User: The glutamine at the very tip of this target's chain sits among several antibody loops. The target is a STAS domain-containing protein from Halomonas, and the binder is an Fv.

Target: MSTLLDRPNVSLAEQPDGLVVSGDLSMNAAADVAAAGVSWLRTTRATSVQFDFSGVDGASSAALSVMFEWLRASQVRQLPVSAIVLSPPLQRLATLAELEPLIAQHSPVQ

Starting Fv: VH: QVQLVQSGAEVKKPGASVKVSCKAFGYTFTDYGIHWVRQAPGQGLEWVGWINTYSGDTNYAQKFQGRVTMTRDTSISTAYMELSRLRSDDTAVYYCARFSVIAGLFGIWGQGTMVTVSS VL: DIQMTQSPSSVSASVGDRVTIACRASESIIFQLNWYQQRPGKAPQLLIYADGELASGVPSRFSGSGSGTDFTLTINSLQPEDFATYYCQQSRRLPFTFGGGTKLEIK

This is the structural model for those sequences.
């Protein structure tokens, strides 16, 4: 696992088949984190990918925005998304925002 | 009220096929995947496969490849699992379950359908 | 595939006892380890999700702990309705897999 982006309170790392976000994902960092992941998705040799937000602090709406940017980039490449891992605070936020249908359209695991 | 209601028990001979239905109530059917899990008498839970109710895409456990077909009819909010070339060791209760991708869990289960395969 | 190893396979216990059930995953899983309770003749029911979050309506005598590869379900002060079979399950990636089950029997 190697670092793609490192900022004062948040990091983005790659795995062979995915992207891992850790820390406090603020709106200030969100655009940079999203762009770094999109760049990785454009060039990855993986045949399916996973997005791991389990290390994101609190109920960050910025993390959900980054997630959708990556879902869109994966769809453009016709790259299956096999899992999206959300921490419990992010799960609660996504449920409140009624995002189940939208996430389900981009994941082979519905 | 959210629930999944399955078709009734089936008795089949070896070599036959069975098709189990799972009808959804109380929610938008295409918003959640349907997974199938079976349990042989006195045994544990075994994942059979799933269907994406929106797209119709499927994924099956390796041991069922070539023998199982999962389909859905969105007009009646119903998922189906068909298992062919039945063997006595396919005798089990077959459950459908709704999967939440947000929470990563099976929150709603059907009541189960007993499929008995005997000579 | 992610293998789930559950122990013990059965437990004999009395009302009021504390019971501990272990589950080990063959690779790290985070917030995607669930526990189900299955009463005789019934479908499984969600008990605990996200490694340790109680499902709605589940009594506080149930708790889940652990992370990564090693997880524990604990029942404090066992009640008559708790005699059931318990399964851990991973939802990290397909195929989703269950532990072999732990049957909790009255002594």
């Amino acid at each position: 696992m190697s670092t793609l982006l490192d900022r004062p309170n948040v990091s983005l790392a790659e795995q062979p088949d995915g992207l891992v976000v850790s820390g406090d994902l603020s709106m200030n960092a969100a655009a940079d984190v999203a762009a770094a992941g999109v760049s990785w998705l454009r060039t990855t040799r993986a045949t399916s990918v996973q997005f791991d937000f389990s290390g994101v602090d609190g109920a960050s709406s910025a993390a959900l925005s980054v997630m959708f940017e990556w879902l869109r980039a994966s769809q453009v490449r016709q790259l299956p998304v096999s899992a999206i891992v959300l921490s419990p605070p992010l799960q609660r936020l996504a449920t409140l925002a009624e995002l189940e249908p939208l996430i389900a359209q981009h994941s082979p695991v519905q | 009220q959210v629930q999944l209601v399955q078709s009734g028990a089936e008795v089949k001979k070896p070599g036959a096929s069975v098709k189990v239905s799972c009808k959804a109530f109380g929610y938008t059917f295409t918003d959640y995947g349907i997974h199938w899990v079976r349990q042989a008498p006195g045994q544990g839970l075994e994942w059979v496969g799933w269907i994406n109710t929106y797209s119709g895409d499927t994924n099956y456990a390796q041991k069922f490849q070539g023998r199982v077909t999962m389909t859905r009819d969105t007009s009646i909010s119903t998922a189906y699992m068909e298992l062919s070339r039945l063997r006595s060791d396919d005798t089990a209760v077959y459950y459908c379950a709704r999967f939440s991708v947000i929470a990563g869990l099976f929150g709603i289960w059907g009541q189960g359908t007993m499929v008995t395969v005997s000579s | 595939d992610i293998q789930m190893t559950q122990s013990p396979s059965s437990v004999s216990a009395s009302v009021g006892d504390r019971v501990t059930i272990a589950c080990r995953a063959s690779e790290s899983i985070i917030f995607q380890l669930n526990w189900y309770q299955q009463r005789p003749g019934k479908a499984p029911q969600l008990l605990i999700y996200a490694d340790g979050e109680l499902a709605s309506g589940v009594p506080s005598r149930f708790s889940g702990s652990g992370s990564g590869t090693d997880f524990t379900l604990t029942i404090n002060s066992l009640q008559p309705e708790d005699f059931a079979t318990y399964y851990c399950q991973q939802s990290r990636r397909l195929p989703f897999t269950f532990g072999g089950g732990t049957k909790l029997e009255i002594k």

How does the Fv sit on it?

Model: That glutamine, target Gln110, meets all three CDR loops of the heavy chain (HC). CDR-H3 also lies against the helical surface around target Glu100, while the light chain (LC) covers target Val85 and Pro88. Numbering is sequential along each chain. All structures and binding outcomes here are computed, not measured.

User: I'm tempted to drop HC G104R from the panel. Would that mean missing a better binder?

Model: Yes, keep it; predicted binding is far better. The CDR-H3 glycine has no lasting target contact, whereas arginine reaches Ala83 on a target strand. Ala83 is uncharged, so the long side chain probably helps by covering surface. HC Val101 also gains contacts, though HC Ile102 loses a backbone hydrogen bond. This mutant becomes the incumbent, the design that further mutations build on.

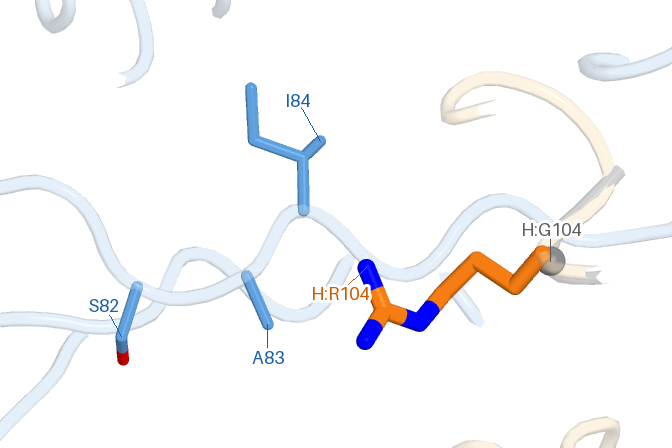
HC G104R beside target Ser82, Ala83 and Ile84, with the old residue gray, the new one orange and the target blue. Dashes in these pictures mark polar contacts in a single prediction; some don't hold up in repeat predictions, and the text doesn't count them.

User: Is binding gained or reduced with HC A103T plus LC F31Y?

Model: Gained, by prediction, and both carry forward. Threonine rests against target Gln91, which alanine only grazes. The CDR-L1 tyrosine keeps phenylalanine's contacts with target Ser54, Ser87 and Pro88. Fuller packing at Gln91 is a plausible cause, but neither mutation is isolated.

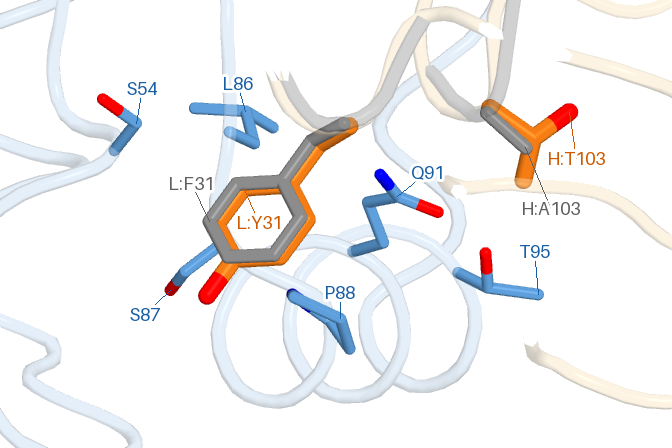
LC F31Y and HC A103T with target Ser54, Pro88 and Gln91.

User: Before I order HC Y32R with F99S, does the pair hurt binding?

Model: Yes, predicted binding suffers badly. In the incumbent, HC Tyr32 leans on target Glu100, and HC Phe99 brushes Glu100 and Gln110. The mutant has no reliable pose, so its contacts are unknown. Removing both aromatic rings may leave the loops poorly supported.

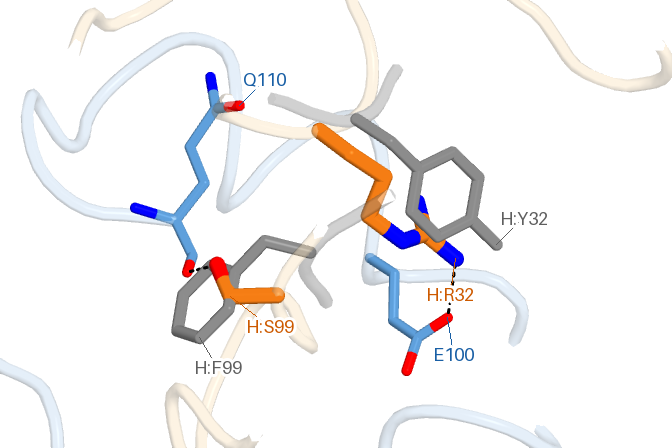
HC Y32R and F99S with target Glu100 and Gln110.

User: Would HC S100D and R104L with LC Y31G be a step backward?

Model: Yes, modelled binding worsens, and the Fv sits differently. HC Ser100 hydrogen-bonds to target Glu100, whereas aspartate merely skims target Gln75. The leucine moves from target Ala83 to Gln105 and His106, and the glycine leaves tyrosine's patch around target Pro88. Repulsion between aspartate and Glu100 could contribute, as could the lost packing.

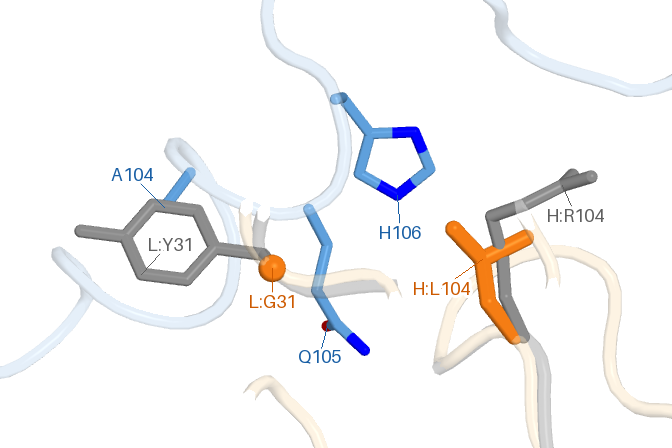
LC Y31G and HC R104L near target Ala104, Gln105 and His106, with the old binder laid onto the new pose.

User: Is binding worse or better with HC D31M?

Model: Worse, in the prediction. Both aspartate and methionine lie against target Pro101 from CDR-H1, so the contacts don't explain the decline.

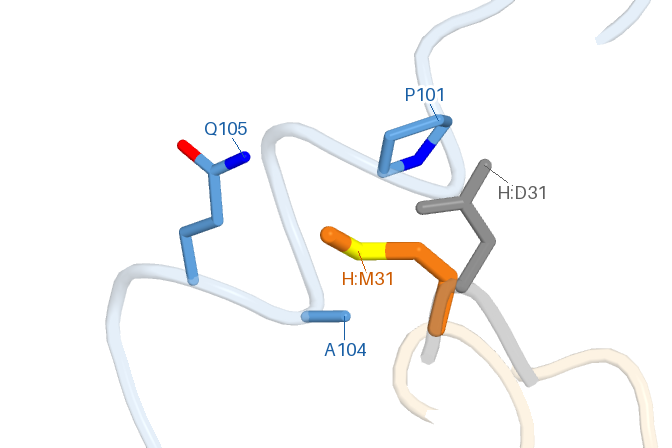
HC D31M with target Pro101, Ala104 and Gln105.

User: Is the mutant with HC S100Y and R104S a poorer binder than the incumbent?

Model: Yes, it is predicted to be far poorer. It gives up the serine that bonds to target Glu100 and the arginine that reaches target Ala83, and no dependable pose emerges. Tyrosine may be too bulky for the first site and serine too short for the second.

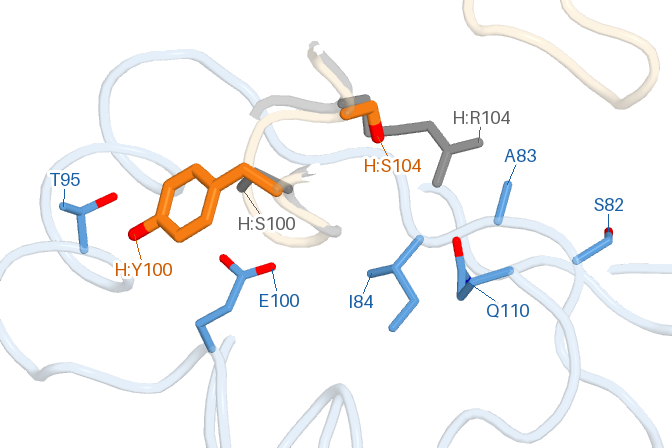
HC S100Y and R104S laid onto the earlier pose, near target Ala83 and Glu100.

User: Would I miss a better binder by dropping HC V101G with LC I30T?

Model: No, drop it; expected binding declines. HC Val101 makes a backbone hydrogen bond to target Glu100 and nestles against Ile103 and Gln110. Glycine keeps only glancing contacts and loses the bond, perhaps because the loop loosens. The LC threonine also loses isoleucine's contact with target Ser54, so either mutation could be responsible.

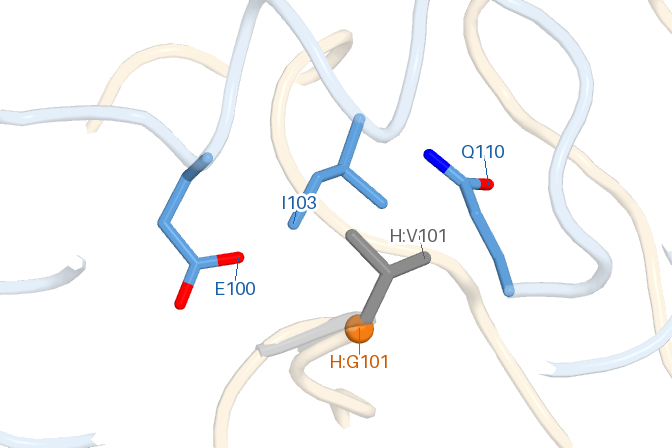
HC V101G with target Glu100, Ile103 and Gln110.

User: Is binding gained or reduced with HC T103H and R104F plus LC E53Y?

Model: Greatly reduced, as modelled, and the pose changes. The HC positions leave target Gln91 and Ala83 for the area around Gln105. In CDR-L2, Glu53 touches target Pro88 and forms a salt bridge with target Arg92; tyrosine cannot supply that charge and ends up on target Pro101. With the whole Fv displaced, no single cause stands out.

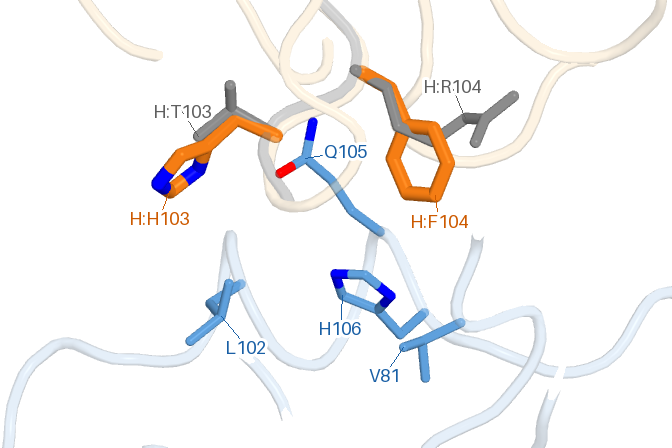
HC R104F and T103H near target Gln105 and His106, with the old binder laid onto the new pose.

User: Before HC V101I and T103R with LC F96L go on the order sheet, do they hurt binding?

Model: Yes, predicted binding suffers. Isoleucine keeps valine's hold on target Glu100 and Ile103 but not Gln110, and HC Trp50 loses its hydrogen bond to the Gln110 backbone. Arginine trades threonine's packing at target Gln91 for a hydrogen bond to Thr95. Neither residue at LC 96 steadily touches the target, so any effect there is probably indirect.

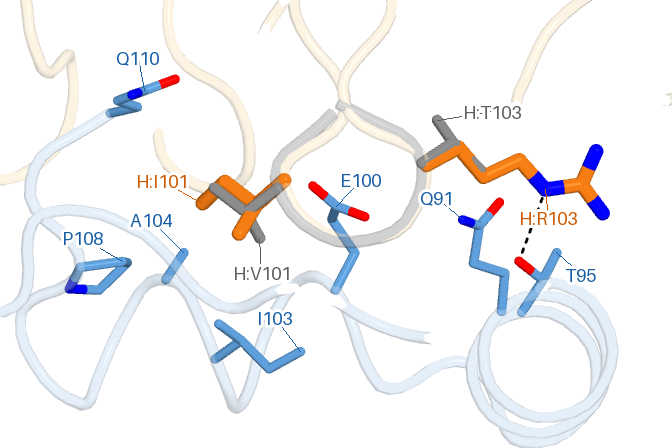
HC V101I and T103R with target Gln91, Thr95, Glu100 and Ile103.

User: Would HC S100T with T103R be a step backward?

Model: Yes, computed binding worsens. Threonine loses serine's hydrogen bond to target Glu100, although HC Ile102 gains a backbone bond there. Arginine lies against target Gln91, as HC Thr103 does. These contacts alone don't show which mutation is costly.

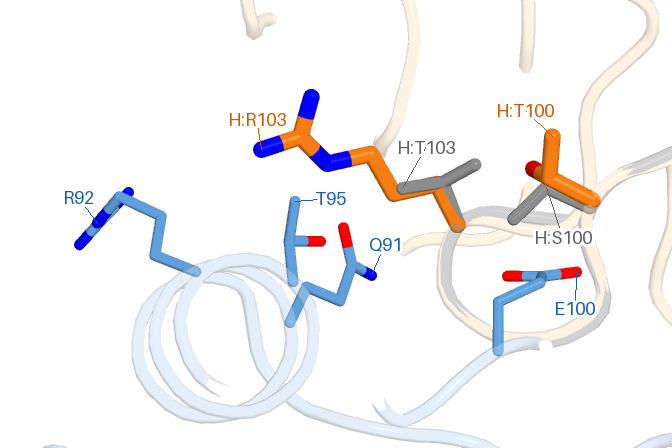
HC T103R and S100T with target Gln91, Arg92 and Glu100.

User: Is binding worse or better with HC S100T alone?

Model: Neither; the prediction is about the same, and the incumbent stays. Packing replaces the hydrogen bond to target Glu100, and HC Ile102 again gains its backbone bond, possibly compensating. This points to T103R as the liability in the previous pair, perhaps because a long, positive side chain fits poorly near target Arg92.

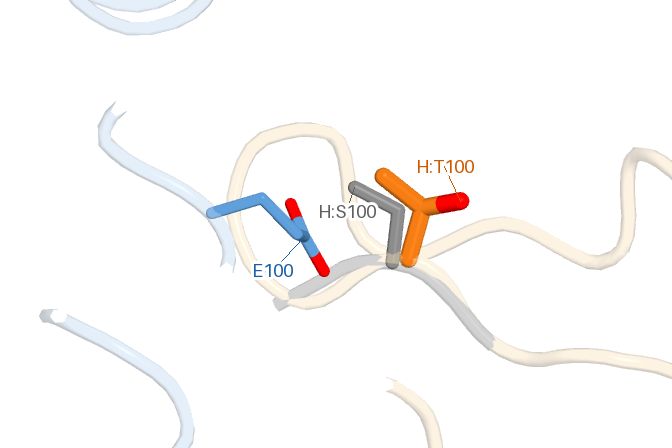
HC S100T with target Glu100.

User: Is the mutant with HC Y54R, S100T and V101I a poorer binder than the incumbent?

Model: No, it is predicted to bind better, and it becomes the incumbent. Isoleucine keeps valine's contacts and adds packing against target Glu100, Ala104 and Pro108. In CDR-H2, arginine takes over tyrosine's contact with target Gln105, while HC Thr100 only grazes Glu100. Isoleucine's extra carbon may fill the space better, but it shows no such spread in the earlier mutant with T103R, so the credit belongs to the combination.

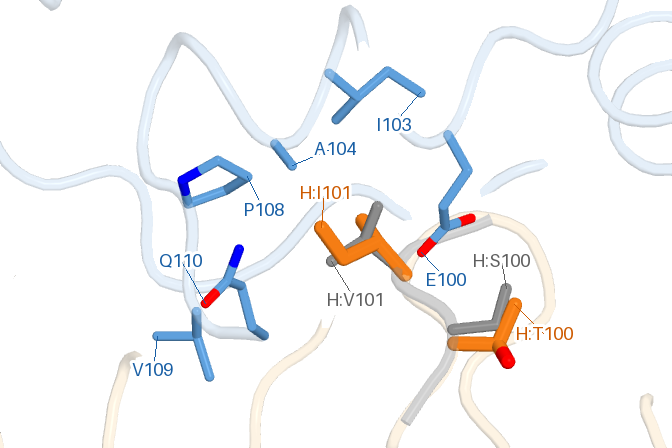
HC V101I and S100T with target Glu100, Ile103, Ala104 and Pro108.

User: I'm tempted to leave out HC H35S. Would I be missing a better binder?

Model: No, leave it out; predicted binding falls sharply. HC His35 in CDR-H1 hydrogen-bonds to the backbone of target Gln110, and with serine the Fv finds no convincing pose. Serine is probably too short to reach the chain's tip, and losing the ring may also unsettle nearby loops.

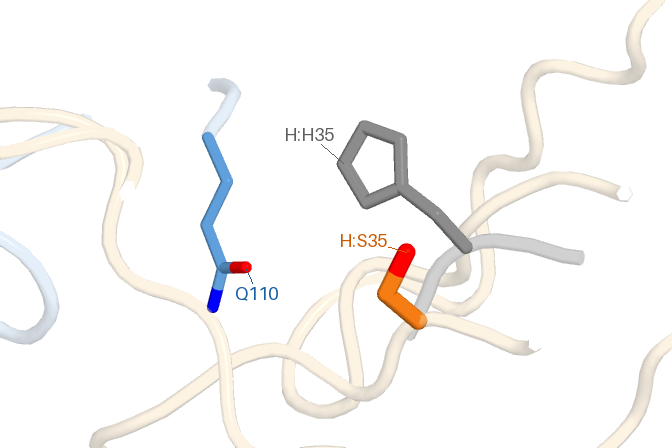
HC H35S with target Gln110.

User: Is binding gained or reduced with HC R54Y and I101V plus LC Y31F?

Model: Reduced, according to the prediction. Each restores a starting residue. Tyrosine loses arginine's contact with target Gln105 and just skims Gln110, while valine no longer reaches target Pro108. Phenylalanine covers the same patch as LC Tyr31. Thinner HC packing may explain the loss, despite a new hydrogen bond from HC Asn52 to the Pro108 backbone.

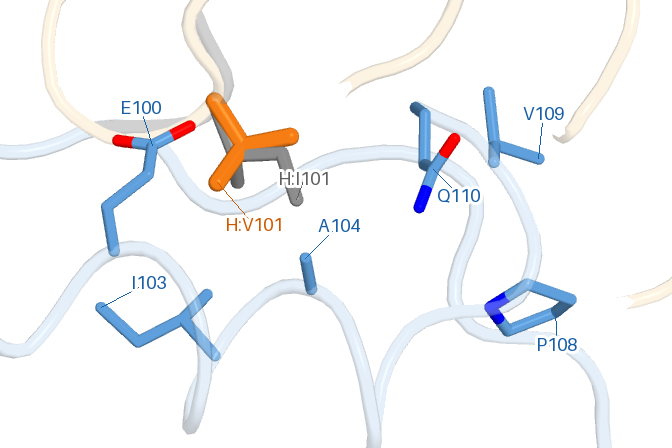
HC I101V with target Glu100, Ile103 and Pro108.

User: Would HC I102L with LC L94I be a step backward?

Model: Yes, a large one in modelled binding. Leucine keeps HC Ile102's contacts with target Leu99 and Ile103, but shifts from Gln91 and Ala94 toward Met67, Ile84 and Leu86. In CDR-L3, isoleucine loses leucine's contact with target Val109. HC His35 and Thr53 also lose their hydrogen bonds to target Gln110. Both mutations only move a branch, which suggests that shape matters beyond hydrophobicity, though their effects can't be separated.

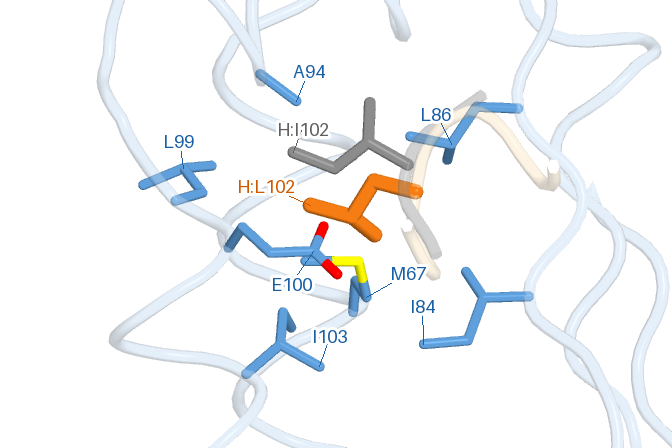
HC I102L with target Met67, Ile84, Leu86, Ala94 and Leu99.

User: Which design ranks highest overall?

Model: The one carrying HC Y54R, S100T, V101I, A103T and G104R with LC F31Y. It has a confidently modelled interface and is predicted to bind far better than the start.

Its sequence: VH: QVQLVQSGAEVKKPGASVKVSCKAFGYTFTDYGIHWVRQAPGQGLEWVGWINTRSGDTNYAQKFQGRVTMTRDTSISTAYMELSRLRSDDTAVYYCARFTIITRLFGIWGQGTMVTVSS VL: DIQMTQSPSSVSASVGDRVTIACRASESIIYQLNWYQQRPGKAPQLLIYADGELASGVPSRFSGSGSGTDFTLTINSLQPEDFATYYCQQSRRLPFTFGGGTKLEIK

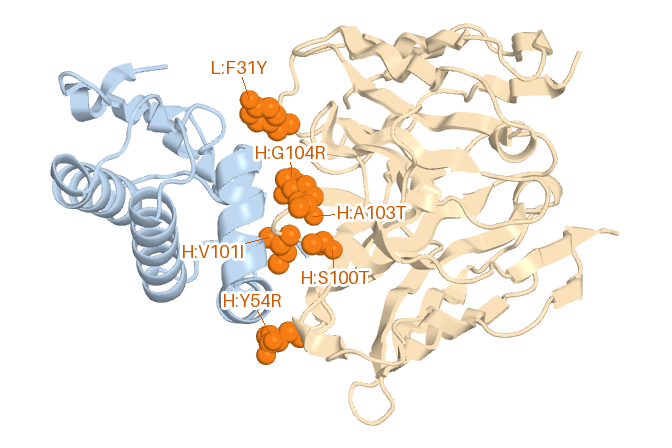
The final complex, with the target pale blue, the binder pale orange and side chains that differ from the start as orange spheres.

User: What does this target want from a binder?

Model: The predictions favor a CDR-H3 with closely fitting hydrophobic residues: isoleucines at HC 101 and 102 against target Ile103, their backbones bonded to target Glu100. Around them, they favor a small serine or threonine at HC 100, threonine at HC 103 against target Gln91, and arginine at HC 104 reaching target Ala83, the clearest single gain.

They also favor holding target Gln110 through hydrogen bonds from HC His35, Trp50 and Thr53, and keeping HC Asp31 by target Pro101. The case for aromatics at HC 32, HC 99 and LC 31, for HC Arg54 and LC Leu94, and for LC Glu53 opposite target Arg92 rests on combined mutations.

They argue against shortening HC His35 and, less directly, against glycine at HC 101, arginine at HC 103, acidic or bulky residues at HC 100, and altered branching at HC 102 and LC 94 together.